# Antibody Fv substitutions against a viral PD(D/E)XK endonuclease domain-containing protein

Target, a viral PD(D/E)XK endonuclease domain-containing protein: MTTNIIGCIAEYKFAVFAMERGLQVSFPLLNTSPYDCIVESKTGLYKIQIKSVKKTRKNNRVFLRHADGKSYKNKDVDFFAVYFERMNGFFIFRYADVKQSVKLDSKKYLKNFNNFALL

Starting Fv, with heavy chain (HC) and light chain (LC) each numbered sequentially: VH: QVQLVQSGAEVKKPGSSVKVSCKASGGTLSDYVVGWVRQAPGQGLEWVGSVIPEFGITNYARKFQGRVTITADKSSNIAYMELTSLRFEDTAVYYCARGRETDDDSMTSFLAGGLEVWGQGTTVTVSS VL: QSALTQPPSASGSPGQSVTISCTGTYNTDIDKYFVSWYQQHAGKVPKLMIFEDSKRPSGVPDRFSGSKSGNTASLTVSGLQAEDEADYYCSSLIINRLTTVFGGGTKLTVL

Backbone model:
């Protein structure tokens, strides 16, 4: 399964999980967008960047950067949604609360795991 | 060798409430999943809900949402389950149980490790 | 009605192997979740036998083994002994809601 297919699957999984919780999800028509989707919740519209971690990867560290290594800007991303395949769920991180990477599968992120109420 | 000791048996009328306590000795509750499981006479195990005291995270079975409150007092090392609007079918033994001790900070091991340490159970009888 | 289906009973003779199944029902697909198994002797509290589909807590004999394939988890008890006569429950962590469900239980009889 290629990286493009894995990323696409994660975006569809995010949309399904979010809609199950009453959120609306919109995807940009152009692939030049700095975010993967927009989520509408009771509190507003939020720009979401989606990442994923493969089930077989031992290193659970996820870099929250563009493919070219550049950092995302606060104006372009409100939240990161990181698919954790081993647990079949998403960690939800506010842009301001995280830096360039996060180590998943850590108890300190229990409040972030599948917590779509953060949106 | 952690032990969980629960409060004593209770006889309640329909429509009333019960609050069962679960105290840990020889270990703590704060860093663990603390679950509540009931068993009606001659029936199987039924999950009621859980609390993770360190993070203030609670989850309830849909059947009990709106009638159950699970709490923990980290300083006293006691967890509580309160069930309101009691019905005859709530007659059961109510167990508290604590998750496994893990060697790492893995969220997967913490959540998926099952309930290893069990209290002795508290019989709640709902009768007119 | 349980979210996980187990046979109501199972039996075997001493020294044989017995397998108890646990299958997800409507709205419960355990392929994506973690399964635990509990043993309960009559009048006793439950005991954790298997967690994370196939792992054993310290002190549980290796003749108890767990596996999962698709929407069915299995507990196999090999070298069956008289003290294995008990009720056995599967449970699953439903990751989407961080909730747990139990199967209806299987009474294992040693003949």

All structures and outcomes here are computed predictions, with no lab measurement behind them.

## HC F55L/F110W

When you put HC F55L/F110W into the binder, predicted affinity falls sharply. HC F55 in CDR-H2 lies against target K107, L110 and K111, and HC F110 in CDR-H3 also covers K107 and L110. With one ring removed and the other enlarged, the Fv cannot be placed reliably, so neither substitution can be singled out. The starting Fv remains the working design.

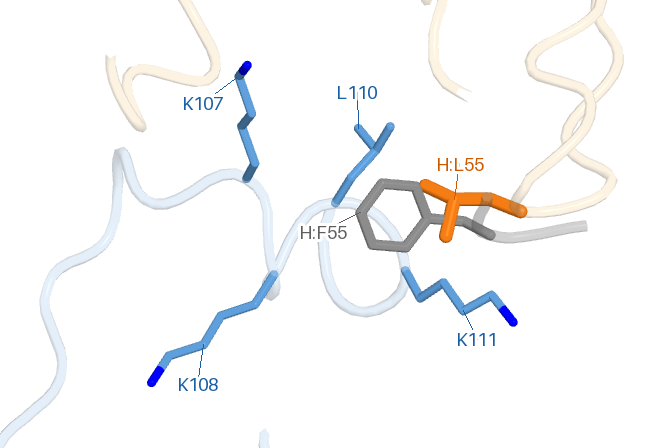
HC F55L near target K107, K108, L110 and K111, with the old side chain gray, the new one orange and target residues blue. Dashes in these pictures mark polar contacts in a single prediction; the discussion ignores those that don't recur across predictions.

## HC I57W/L111M

If HC I57W/L111M is engineered in, the target is expected to find the Fv a much looser partner. Both original side chains meet target L110. HC W57 in CDR-H2 keeps that contact but loses K111, and HC M111 in CDR-H3 makes no lasting contact. HC F110 also leaves target L110, suggesting that this hydrophobic cluster is sensitive to shape. The variant is dropped.

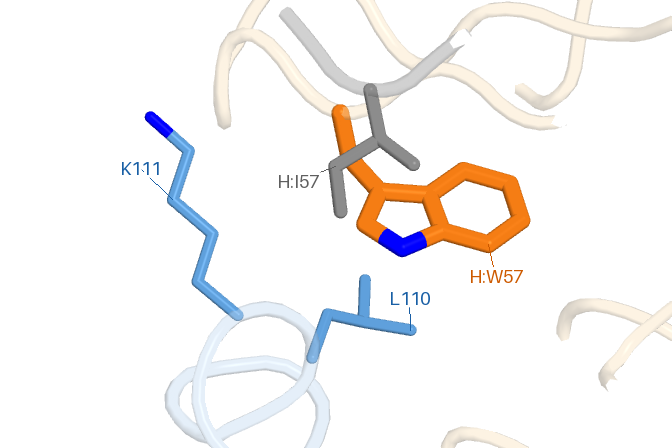
HC I57W beside target L110 and K111.

## HC F55I and LC F34I

The HC F55I plus LC F34I variant is predicted to associate far less readily than the working design. It replaces the ring over target K107, L110 and K111, along with the CDR-L1 ring against target M87. Isoleucine is hydrophobic too but lacks their broad, flat face, which may be why no dependable complex emerges. Neither substitution is kept.

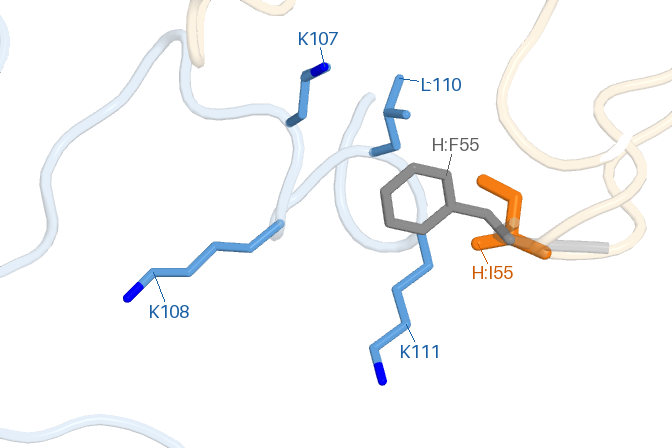
HC F55I with target K107, K108, L110 and K111.

## HC F55L/D104Y

Per the model, binding after HC F55L/D104Y moves steeply downward. HC D104 in CDR-H3 only grazes target K107, though its charge suits a nearby lysine. The variant gives up that charge and the HC F55 ring, and its placement is too uncertain to show new contacts. The working design stands.

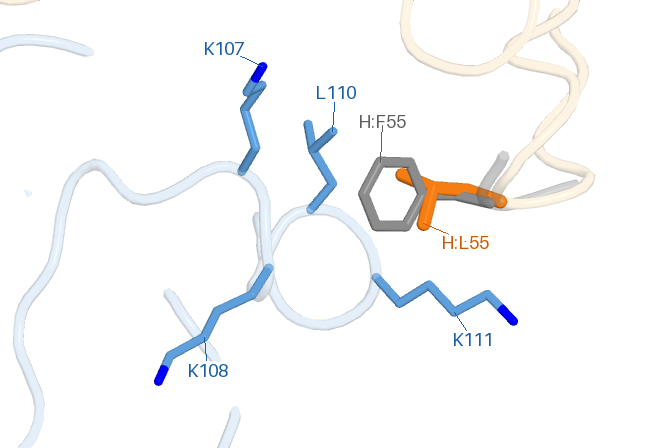
HC F55L, laid onto the earlier design's pose, near target K107, K108, L110 and K111.

## HC F55Q/D105Y

With HC F55Q/D105Y in the binder, computed affinity drops a long way. HC D105 in CDR-H3 hydrogen-bonds to target S106 and pairs backbone to backbone with K107. Tyrosine may be too bulky there, while glutamine replaces the HC F55 ring with a polar group. The model settles on no binding mode, and the pair is discarded.

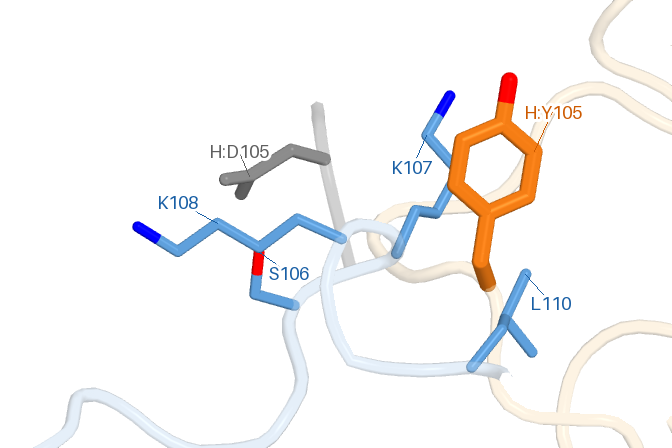
HC D105Y, laid onto the earlier design's pose, with target S106, K107, K108 and L110.

## LC T28D/K32Y

Engineering LC T28D/K32Y into CDR-L1 gives the target a tighter predicted partner. LC K32 only brushes target N88, whereas tyrosine rests against E85 and N88. LC N96 gains hydrogen bonds to target N88 and N114, although some packing on M87 and F113 is lost.

LC 28 stays clear of the target before and after. The ring is the more visible explanation, but both substitutions make the loop more negative, which may suit this lysine-rich surface. This becomes the working design.

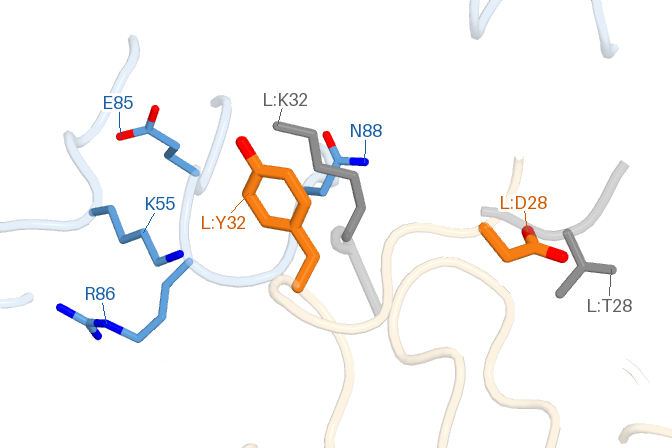
LC K32Y and T28D with target K55, E85, R86 and N88.

## HC S106N/M107I

The HC S106N/M107I variant is modelled as associating less readily than the working design. HC M107 in CDR-H3 reaches among target M87, F91, L110 and F113. The shorter, branched isoleucine keeps most of these but loses F113. HC N106 also gives up serine's hydrogen bond to target D105. Either loss could matter, and the pair is set aside.

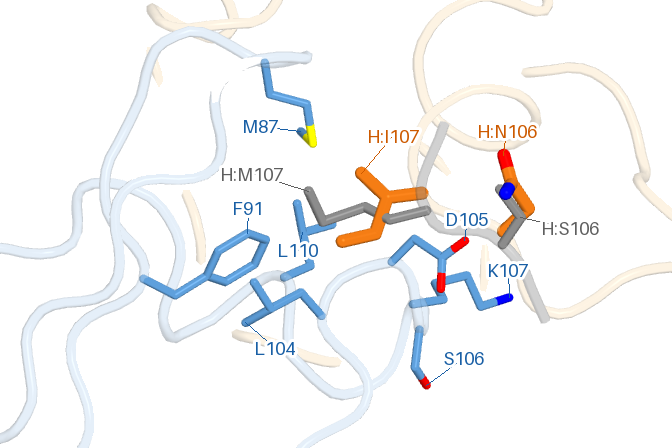
HC M107I and S106N among target M87, F91, D105, S106, K107 and L110.

## HC S106R/M107Q

Modelled binding after HC S106R/M107Q moves far downward, with no trustworthy placement of the Fv. Glutamine would put a polar amide into the hydrophobic site that methionine fills. Arginine replaces a small hydrogen-bond partner of target D105 with a long cation close to target K107. Both are plausible costs, and the working design is unchanged.

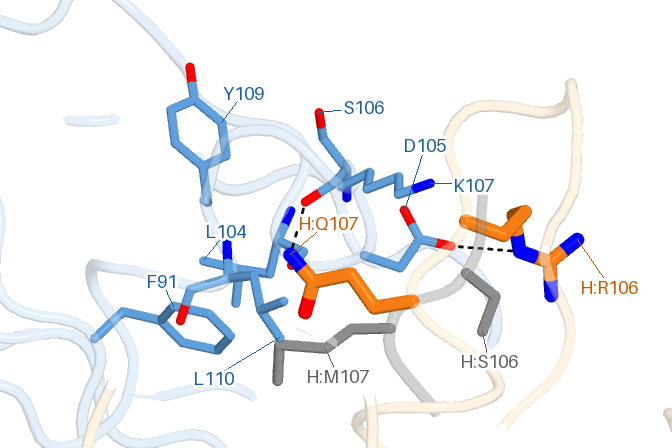
HC M107Q and S106R near target F91, D105, S106, K107, Y109 and L110.

## HC M107I/T108W

When you put HC M107I/T108W into the binder, predicted affinity roughly holds. HC T108 hydrogen-bonds to target D105, and tryptophan keeps a bond there while spreading over F84 and R86. Meanwhile, HC I107 loses target F91 and F113, and LC Y32 and N96 let go of N88. Gains and losses may cancel, and the variant is not adopted.

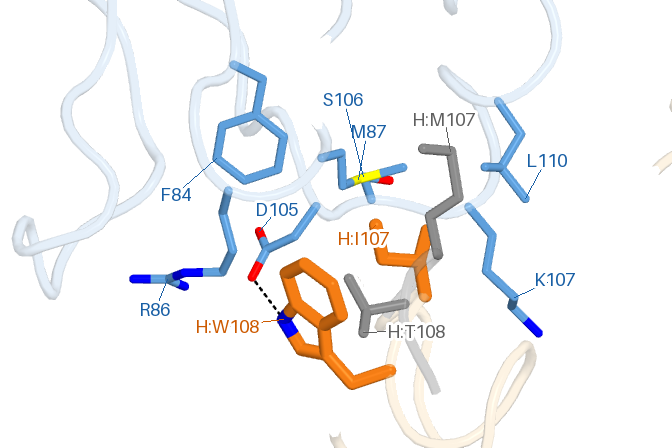
HC M107I and T108W with target F84, R86, M87, D105 and L110.

## HC F55D/D104T

If HC F55D/D104T is engineered in, the target is predicted to find the Fv a looser partner. Aspartate at HC 55 still meets target K111 but no longer covers K107 or L110. HC 104 only skims K107 with either side chain. An acid among these lysines does not appear to make up for the ring's nonpolar surface, so the working design stays.

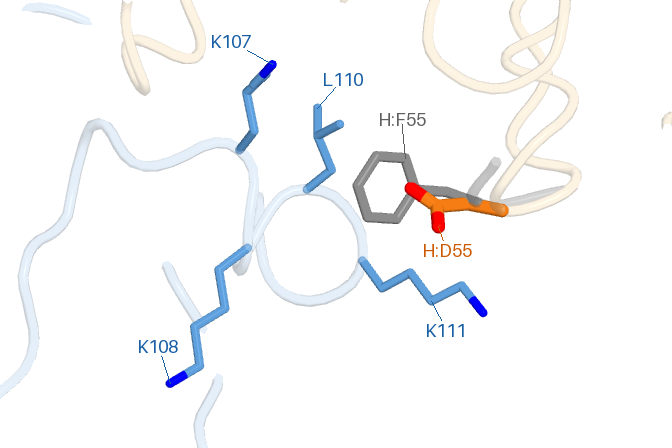
HC F55D beside target K107, K108, L110 and K111.

## HC T108I and LC T99I

The variant carrying HC T108I and LC T99I is predicted to associate more readily than the working design. Isoleucine at HC 108 trades hydrogen bonds to target D105 for nonpolar contact with R86 and M87. HC M107 shifts too, gaining target K107 and Y109 and leaving F113.

LC 99 in CDR-L3 has no persistent target contact in either form. The new packing at HC 108 is the likelier contributor, though it is not tested alone. Both substitutions enter the working design.

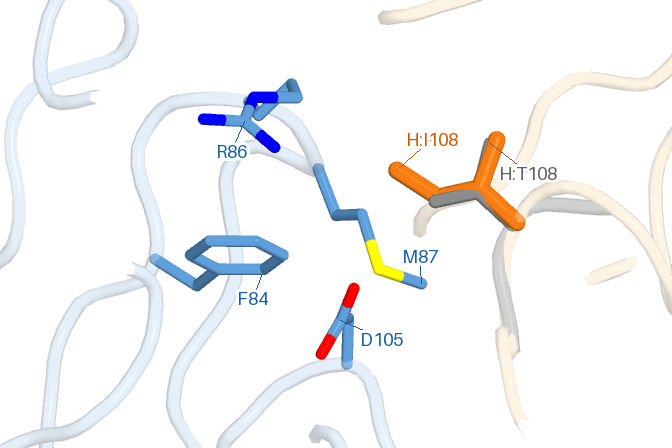
HC T108I with target F84, R86, M87 and D105.

## HC D105L/I108V

Per the model, HC D105L/I108V sends binding sharply downward. Leucine keeps the backbone pairing with target K107 but cannot make aspartate's hydrogen bond to S106. Valine, a carbon shorter than isoleucine, loses target R86 and hardly reaches M87. A new salt bridge from HC E54 to target K107 does not appear to compensate, and the variant is dropped.

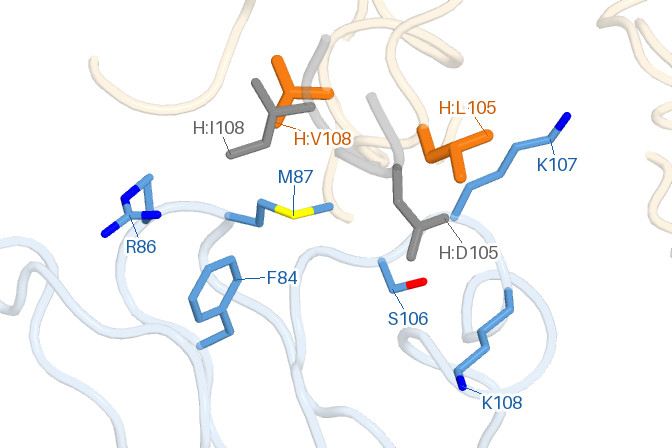
HC D105L and I108V near target F84, R86, M87, S106, K107 and K108.

## HC I52L/L111E

Putting HC I52L/L111E into the binder greatly lowers expected affinity and leaves the complex ill-defined. HC I52 in CDR-H2 only grazes target L110, while HC L111 sits against it. A charged glutamate beside that leucine is the likelier problem, although the two substitutions are not separated. Neither carries forward.

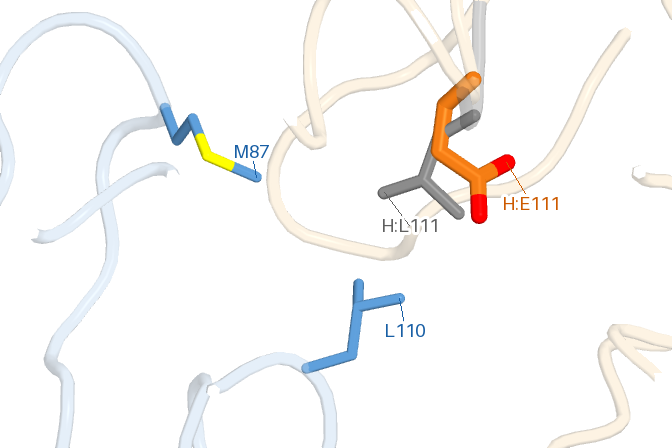
HC L111E with target M87 and L110.

## LC I30A/I95L

With LC I30A/I95L engineered in, the target is predicted to find the Fv an essentially unchanged partner. Leucine at LC 95 in CDR-L3 keeps target M87 and adds R86, and LC L98 gains M87 and F113. Against that, LC 30 in CDR-L1 loses its backbone hydrogen bond to target N88, and other contacts with N88 and M87 go too. This looks like an even exchange, and the working design stays.

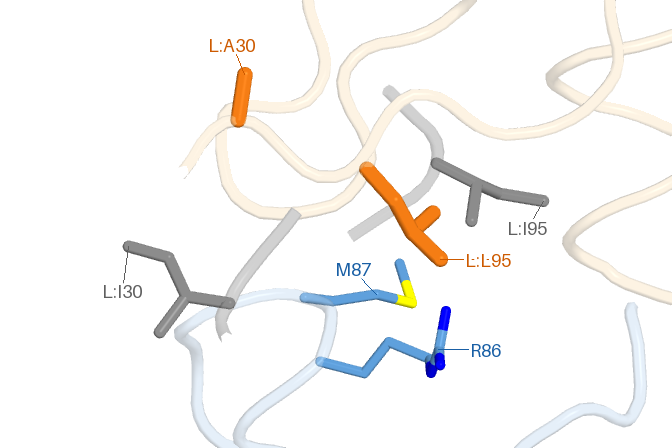
LC I95L and I30A, with the old binder laid onto the new pose, near target R86 and M87.

## HC S106N and LC L98I

The HC S106N plus LC L98I variant is computed to associate more readily than the working design. HC S106 now only skirts target D105, and the longer asparagine hydrogen-bonds to it. LC I98 in CDR-L3 lightly meets target L110 and F113, where leucine made no regular contact. LC Y32 adds target R86 and a hydrogen bond to the E85 backbone, while CDR-H3 loses some contact with S106 and K107.

HC S106N made no such bond alongside HC M107I, so its value probably depends on context. The pair joins the working design.

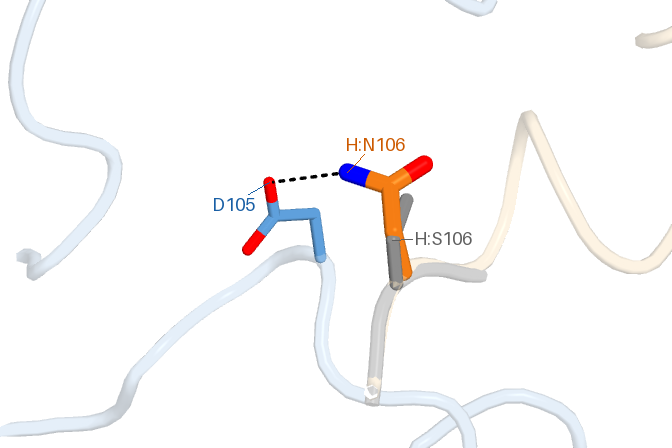
HC S106N beside target D105.

## HC M107I and LC Y32L

Modelled binding after HC M107I and LC Y32L moves downward. LC Y32 touches target K55, R86, M87 and N88 and bonds to the E85 backbone. Leucine holds none of these, and the salt bridge from LC D31 to target K55 also disappears. HC I107 keeps most of methionine's contacts but loses target Y109. The missing tyrosine seems the larger cost, and the variant is not kept.

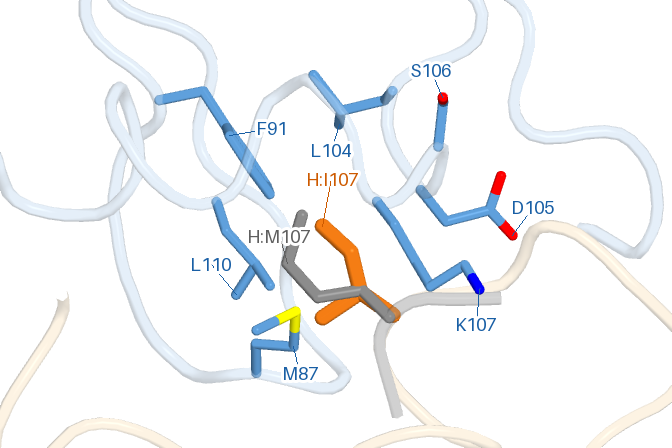
HC M107I among target M87, F91, D105, S106, K107 and L110.

## The resulting Fv

The best design carries HC S106N/T108I and LC T28D/K32Y/L98I/T99I. It is predicted to bind far better than the starting Fv, with a confidently modelled interface.

Final sequence: VH: QVQLVQSGAEVKKPGSSVKVSCKASGGTLSDYVVGWVRQAPGQGLEWVGSVIPEFGITNYARKFQGRVTITADKSSNIAYMELTSLRFEDTAVYYCARGRETDDDNMISFLAGGLEVWGQGTTVTVSS VL: QSALTQPPSASGSPGQSVTISCTGTYNDDIDYYFVSWYQQHAGKVPKLMIFEDSKRPSGVPDRFSGSKSGNTASLTVSGLQAEDEADYYCSSLIINRIITVFGGGTKLTVL

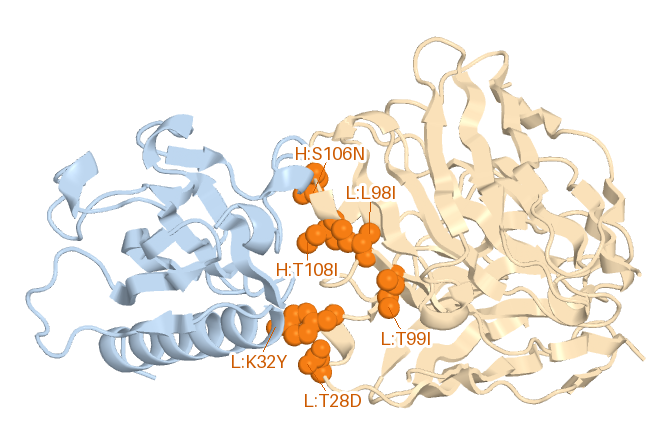
The final complex, with the target pale blue, the binder pale orange and side chains that differ from the start as orange spheres.

## What this target wants from a binder

The predictions favor a hydrophobic cover over the helical target residue L110, formed by HC F55, I57, F110 and L111, with both rings also lying along target K107. Every variant replacing HC F55 fares worse, though each carries a second substitution.

In CDR-H3, they favor methionine at HC 107 reaching target M87, F91, Y109 and L110, and isoleucine at HC 108 against R86 and M87. Small polar side chains suit the adjoining target loop, with HC D105 bonding to target S106 and HC N106 to target D105.

On the light chain, they favor tyrosine at LC 32 across target E85 to N88, with LC D29 and D31 forming salt bridges to K55. LC 95 suits an aliphatic side chain against target M87, and LC N96 supplies hydrogen bonds to N88 and N114.

As far as paired substitutions can show, the predictions argue against removing the rings at HC 55 or LC 32, and against putting polar or charged groups at HC 107 or 111. They also disfavor bulky hydrophobic residues at HC 105, tryptophan at HC 57 or 110, and shortening HC I108 to valine.